Mutating a minibinder against a DUF2218 domain-containing protein

The target, a DUF2218 domain-containing protein from Alphaproteobacteria: MSRTITHSTCSVPTAHASRYLQQLCKHWAHKFEVHFDAAQGRIAMPEDRVVSLTATPTTLEIALDAPEDATAHMRHIVDSHVARFAFREELVFNWTP

The starting minibinder, 92 residues long: QEFETIEDLFDSSLEKIFGLDGEVDPEMYDDNEGYQEAQRLIDRKLKEIRRLFRRSSKYSLRELKRILERIFRRFERELLRILREYERKKRR

Folding the sequences together gives this model.
Amino acid sequence: MSRTITHSTCSVPTAHASRYLQQLCKHWAHKFEVHFDAAQGRIAMPEDRVVSLTATPTTLEIALDAPEDATAHMRHIVDSHVARFAFREELVFNWTP
Amino acid sequence: QEFETIEDLFDSSLEKIFGLDGEVDPEMYDDNEGYQEAQRLIDRKLKEIRRLFRRSSKYSLRELKRILERIFRRFERELLRILREYERKKRR
């Protein structure tokens, strides 16, 4: 066990969470192992990177599990790919920790 | 008449337009000039599409389809150029 996996989360205010969740999951289903429905999604990528999504009526909840040295880059990848579907609104991404 | 609404058209179009970069591994978007250039292109196109959406009542559905298809073709050409240049520079 020589690697450290960091867990981080992002809560995105939006009335369109389910739509963005499904659009993102569909977008990456051709390259990665993806399972999703209208409320939950999981995208498993190589090198121990996992993106999990949960849609509520008012938020898109995103969780990222990734090696510590890949976390900053992966957050940016997730932000940019979700934002690409947002023609209706400008999304705000606040990651924690 | 198409059975799509304006929002359905834009959803479908964005999925098609930005689906091209979904052919690229996330690792290709590492923090380098190619990745930054691709992101700048995507940001410009998204602003263009948002502006079109805000003015969408000025167009028929058929006109919007034509405009979005033109945006798609230009985006495709520009993105593929960037990605090919990135792959050329990535040799080790």

The site combines helical target residues, including Arg19, Gln23, His27, His81, Arg84 and Phe85, with a loop running from Ala86 to Glu90. At the start, the binder's first helix presents Glu7, Asp11, Glu15 and Asp21 to basic target side chains, while its Phe10 and Leu14 meet target Phe87. The second helix contributes Ile42, Leu46, Arg50 and Phe53.

All structures and outcomes here are computational predictions judged at the interface, not measurements. Each round mutates the best design so far, called the parent sequence, and is compared with it.

Round 1. What does D11E+Y29S+D30H do to the starting design?

Result: It underperforms by a wide margin in silico. In the first helix, Glu11 keeps the salt bridges to target Arg19 and Arg88 but loses the hydrogen bond to Gln23. In the binder's loop, position 29 still has no steady partner, and His30 settles against target His73. The loss cannot be assigned to any one mutation.

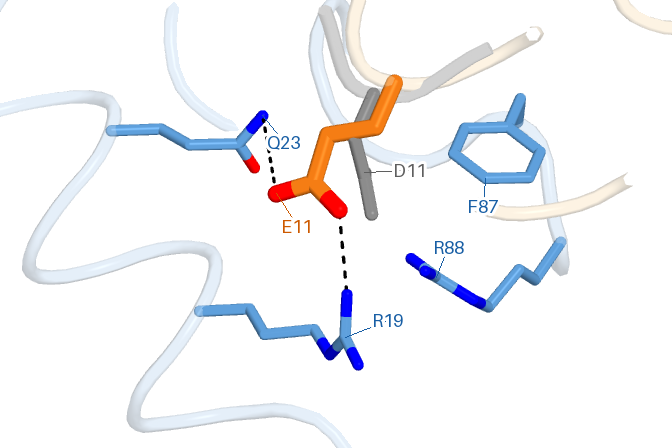
D11E with target Arg19, Gln23, Phe87 and Arg88, showing the old side chain in gray, the new one in orange and target residues in blue. Only one of the repeated predictions is pictured each time, with dashes for its possible hydrogen bonds; only those that persist from model to model count as bonds in the text.

Round 2. How does D11E fare alone?

Result: The mutant underperforms in silico. Binder Glu11 still reaches target Arg19 and Gln23, but gives up the Arg88 salt bridge and the contact with Phe87. Since the charge is unchanged, the extra methylene probably makes it harder to meet all these partners together.

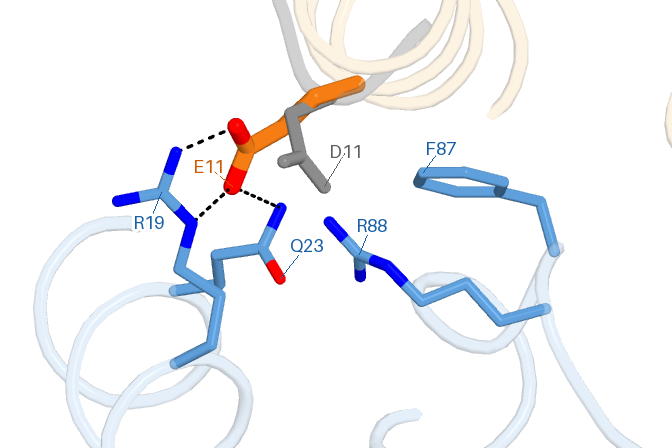
D11E beside target Arg19, Gln23, Phe87 and Arg88.

Round 3. What follows from F10L+E15R+F18E, all in the first helix?

Result: In silico, this design underperforms severely. No reliable pose emerges, so its contacts cannot be read. In the parent sequence, Phe10 rests on target Phe87, Phe18 rests on Arg84, and Glu15 pairs with Lys26. Removing aromatic surface and reversing a charge could each contribute.

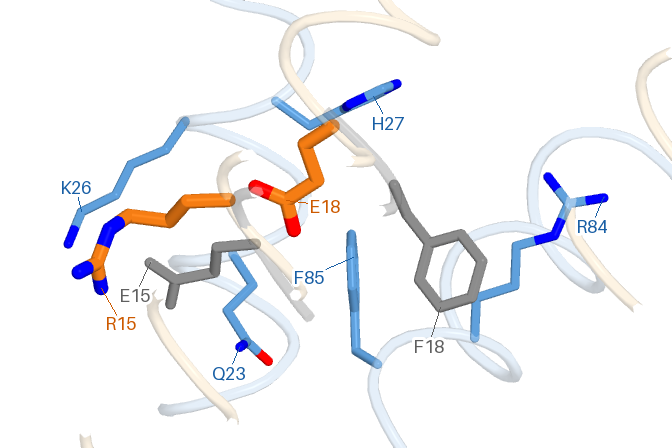
F18E and E15R with target Gln23, Lys26, His27, Arg84 and Phe85.

Round 4. What is the effect of I42N in the second helix?

Result: It performs about level with the parent sequence in silico and is not kept. Binder Ile42 lies against target Arg84, whereas the polar Asn42 only grazes it. New contacts from binder Glu27 to target His81 and Arg84 may offset that loss.

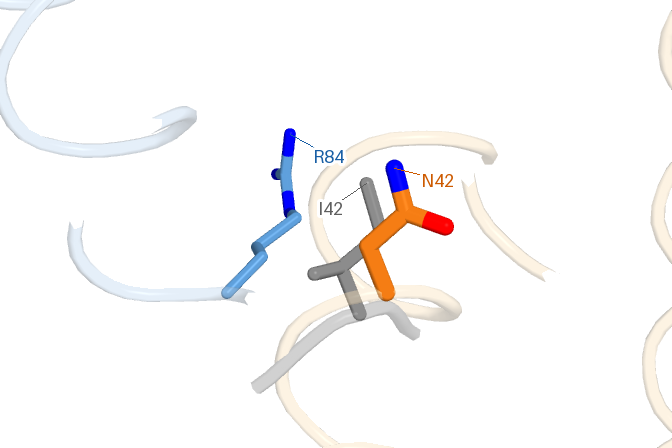
I42N next to target Arg84.

Round 5. How does the binder respond to P26M in its loop?

Result: Performance is essentially unchanged in silico, and proline stays. Binder Pro26 touches target Ile77, while Met26 finds no lasting partner, suggesting that this contact matters little.

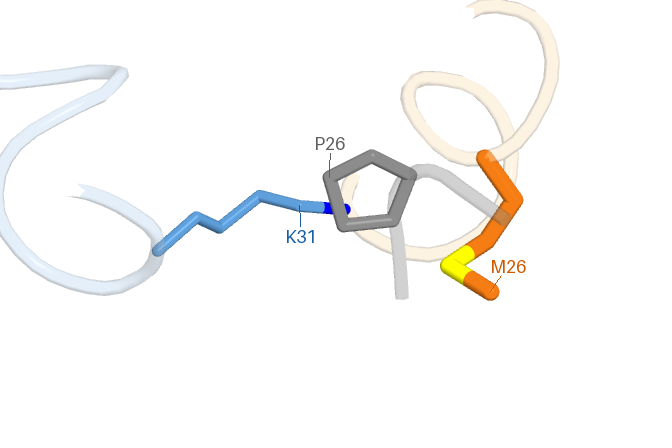
P26M with target Lys31, the old binder superimposed on the new pose.

Round 6. What happens when E7Q replaces an acid with an amide?

Result: The variant underperforms in silico. Binder Gln7 still touches target Phe87, but a hydrogen bond replaces the salt bridge to Arg88. A neutral amide is probably a poorer partner for arginine, and a new hydrogen bond from binder Tyr29 to target His81 does not make up the difference.

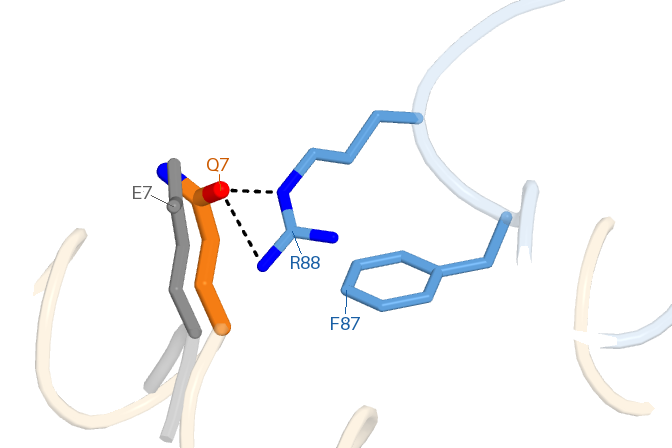
E7Q beside target Phe87 and Arg88.

Round 7. What comes of D11V?

Result: It underperforms heavily in silico. The binder can no longer be placed with confidence. Valine cannot reproduce the salt bridges and hydrogen bond that Asp11 makes with target Arg19, Arg88 and Gln23. Together with round 2, this suggests that both charge and length matter here.

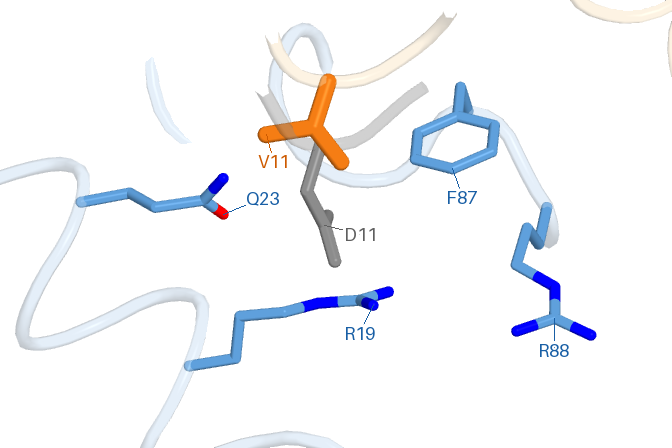
D11V with target Arg19, Gln23, Phe87 and Arg88.

Round 8. How does the shorter acid of E7D compare?

Result: This mutation underperforms in silico. Binder Asp7 retains both the contact with target Phe87 and the Arg88 salt bridge, so the local contacts do not explain the drop. Farther away, binder Asp25 leaves target Lys31.

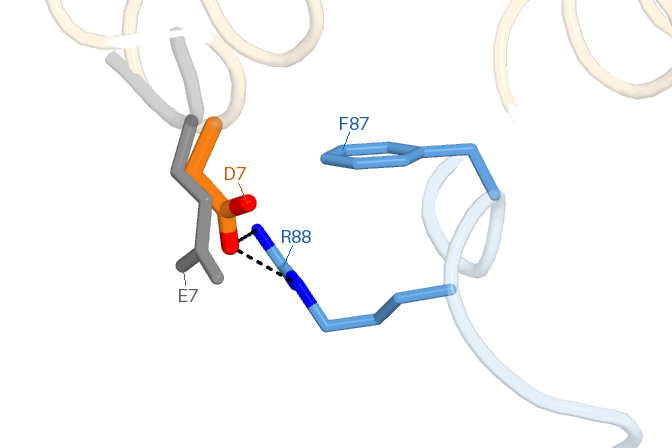
E7D next to target Phe87 and Arg88.

Round 9. What about the combination E7D+G19E+Y29F?

Result: The combination underperforms in silico. Binder Asp7 pairs with target Arg88 but leaves Phe87, and binder Glu19 has no steady contact. The loop's Phe29 now nestles against target Phe32, Met45, Arg49 and Met74. Added contacts evidently do not guarantee a gain, although E7D could be masking a benefit.

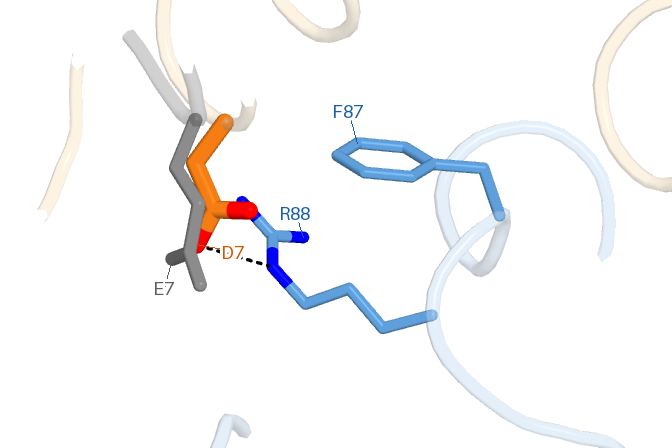
E7D with target Phe87 and Arg88.

Round 10. What does F18D do in the first helix?

Result: It underperforms the parent sequence in silico. Binder Asp18 trades packing against target Arg84 for a salt bridge, hydrogen bonds to His27 and touches Phe85. Meanwhile, binder Arg50 loses its hydrogen bond to the backbone of target Ala86. That loss, or the cost of stripping water from a carboxylate, may outweigh the new interactions.

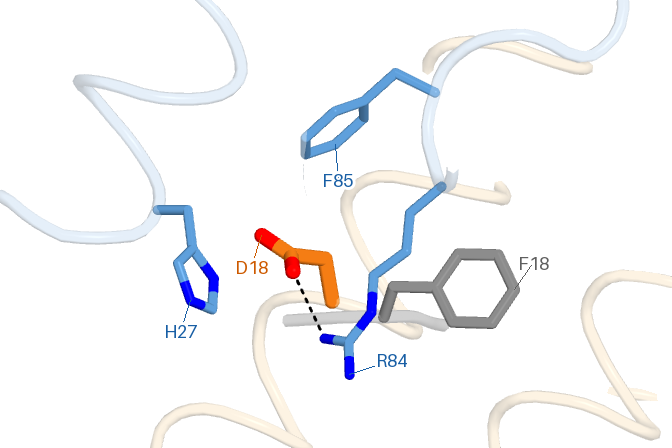
F18D among target His27, Arg84 and Phe85.

Round 11. How does the smaller side chain of L14V fare?

Result: It outperforms in silico and becomes the parent sequence. Binder Leu14 spans target Phe85 and Phe87, whereas Val14 touches only Phe85. Binder Asp43 also gains a salt bridge to target Arg84. The compact valine may let the helices settle differently while preserving a nonpolar contact.

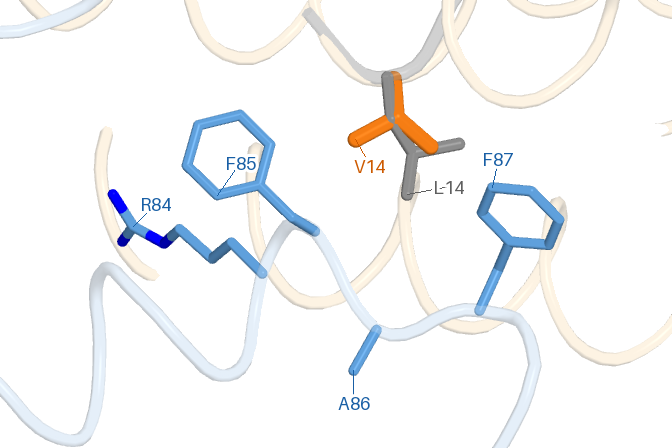
L14V with target Arg84, Phe85, Ala86 and Phe87.

Round 12. With Val14 in place, what does F18I+G22L+R50L do?

Result: The design underperforms sharply in silico. In the current parent sequence, Phe18 contacts target His27, His81, Arg84 and Phe85, and Ile18 keeps all but His81. Binder Leu22 finds no stable partner, while Leu50 touches target Phe87 as the arginine does. These modest changes neither explain so large a drop nor single out a mutation.

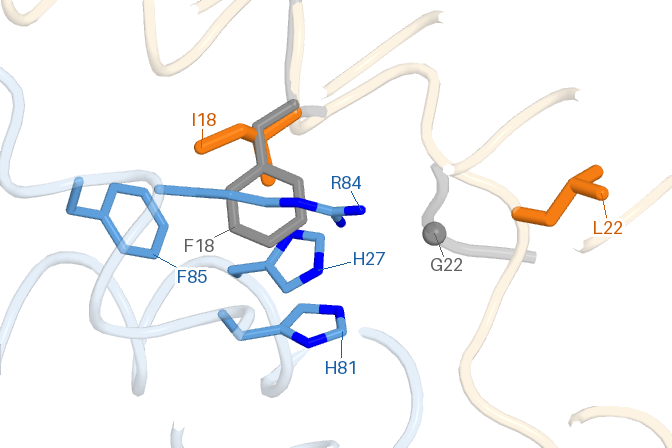
F18I and G22L with target His27, His81, Arg84 and Phe85.

Round 13. What is the outcome of F18T?

Result: Threonine outperforms phenylalanine in silico and is carried forward. Binder Thr18 keeps target His27 and Phe85 but releases His81 and Arg84. Binder Val14 now reaches target Phe87, and binder Glu15 leans on target Gln23 again, although Asp21 loses its salt bridge to target Arg84. A smaller, uncharged residue may help the rest of the helix seat. Size alone seems insufficient, given aspartate's showing in round 10.

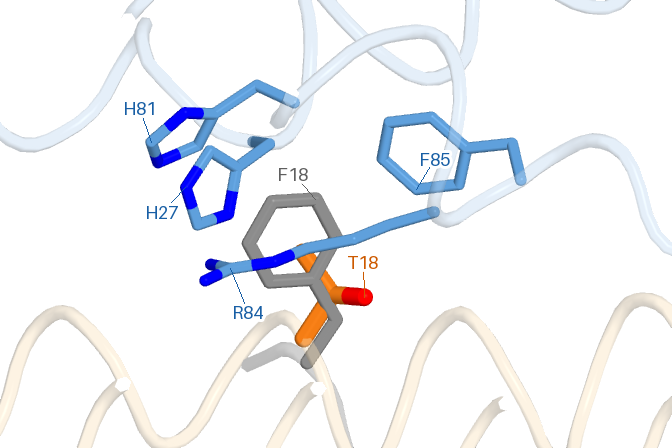
F18T beside target His27, His81, Arg84 and Phe85.

Round 14. What follows from T18M+D21E+R50K?

Result: The set outperforms in silico, and all three mutations enter the parent sequence. The flexible Met18 keeps target His27 and Phe85, adds Arg84, and hydrogen bonds through its backbone to His27. The longer Glu21 exchanges a hydrogen bond with target His81 for one with His27 and a salt bridge to Arg84. Binder Lys50 stays on target Phe87 while bonding to the Glu89 backbone and pairing with Glu90. Binder Val14 and Glu15 lose some packing. The new charge pairs plausibly help, but no mutation is tested separately.

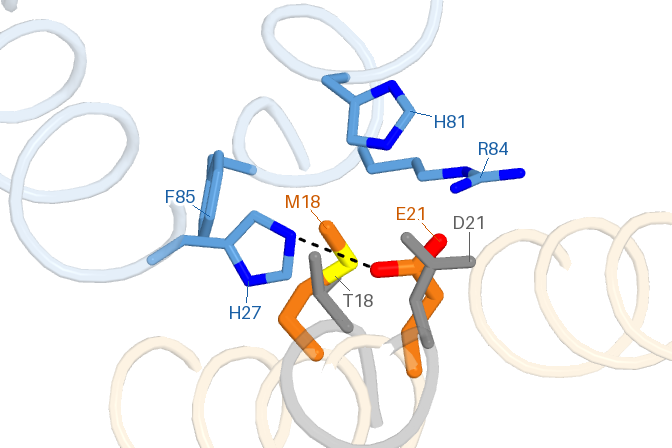
T18M and D21E with target His27, His81, Arg84 and Phe85.

Round 15. How does F10N affect this parent sequence?

Result: It underperforms by a large margin in silico. Binder Asn10 still touches target Phe87, but a small amide probably substitutes poorly for an aromatic ring. Its neighbors change too: Asp11 loses its bonds to target Arg19 and Gln23, and Val14 moves from target Phe85 to Phe87.

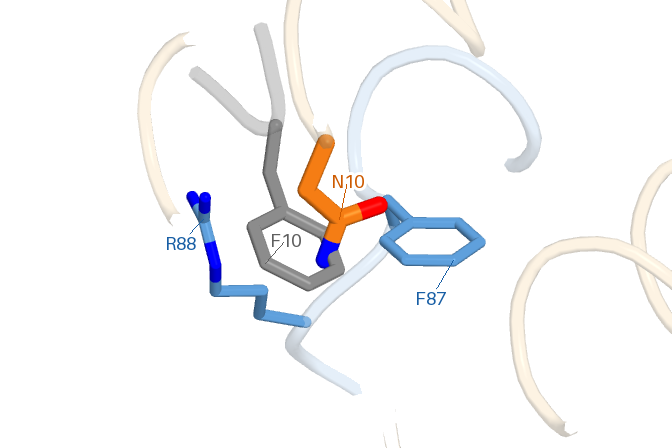
F10N next to target Phe87 and Arg88.

Round 16. What does F53Y do in the second helix?

Result: The two designs roughly tie in silico, so Phe53 stays. Either ring lies against target Phe87 and Arg88, and the added hydroxyl finds no new partner on the target.

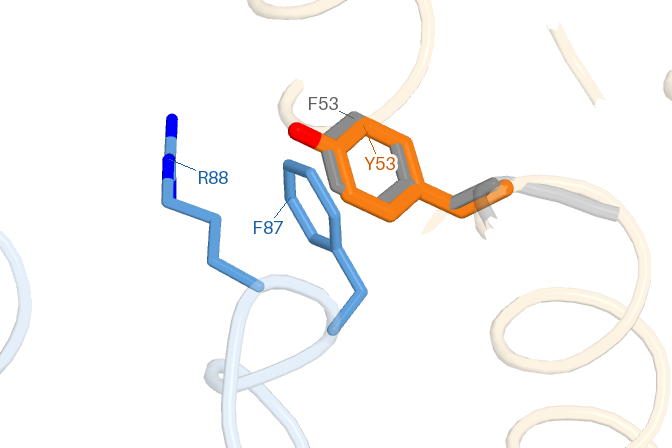
F53Y beside target Phe87 and Arg88.

Round 17. What comes of E7R+M18Y+E21R?

Result: This variant greatly underperforms in silico. Binder Arg7 puts a positive charge beside target Arg88 in place of a salt bridge, binder Arg21 loses hold of target His27 and Arg84, and the pose shifts. Binder Tyr18 adds hydrogen bonds to target His27 and His81. The charge reversals are the likely cause, though their effects cannot be separated from the tyrosine's.

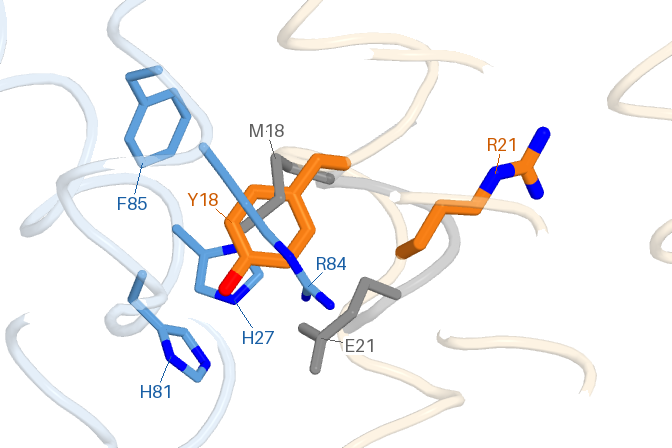
M18Y and E21R with target His27, His81, Arg84 and Phe85.

The best design is that of round 14, which carries L14V+F18M+D21E+R50K relative to the start. It far outperforms the starting binder in silico, and its interface is predicted with confidence.

Its sequence: QEFETIEDLFDSSVEKIMGLEGEVDPEMYDDNEGYQEAQRLIDRKLKEIKRLFRRSSKYSLRELKRILERIFRRFERELLRILREYERKKRR

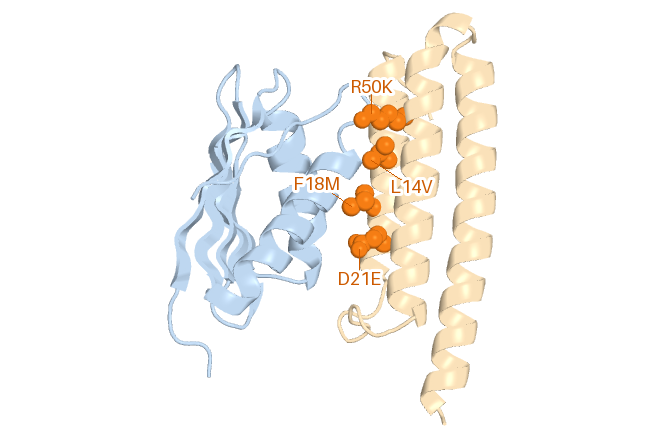
The final complex, with the target in pale blue, the binder in pale orange and side chains that differ from the start as orange spheres.

The predictions favor a binder that covers target Phe85 and Phe87 with nonpolar side chains and meets the surrounding arginines with acids of suitable length. Binder position 11 does best as aspartate, joining target Arg19, Gln23 and Arg88, and position 7 as glutamate, facing Arg88. Phenylalanine is preferred to asparagine at position 10, and valine to leucine at 14. At position 18, threonine improves on phenylalanine, and methionine does better still when accompanied by Glu21, facing target His27 and Arg84, and Lys50, facing target Glu89 and Glu90.

Binder positions 26, 42 and 53 tolerate the substitutions tried. The predictions argue against neutralizing or resizing the acids at 7 and 11, placing a small polar residue at 10 or aspartate at 18, and, on the evidence of combined mutations only, turning the first helix's acids into arginines opposite this largely basic site.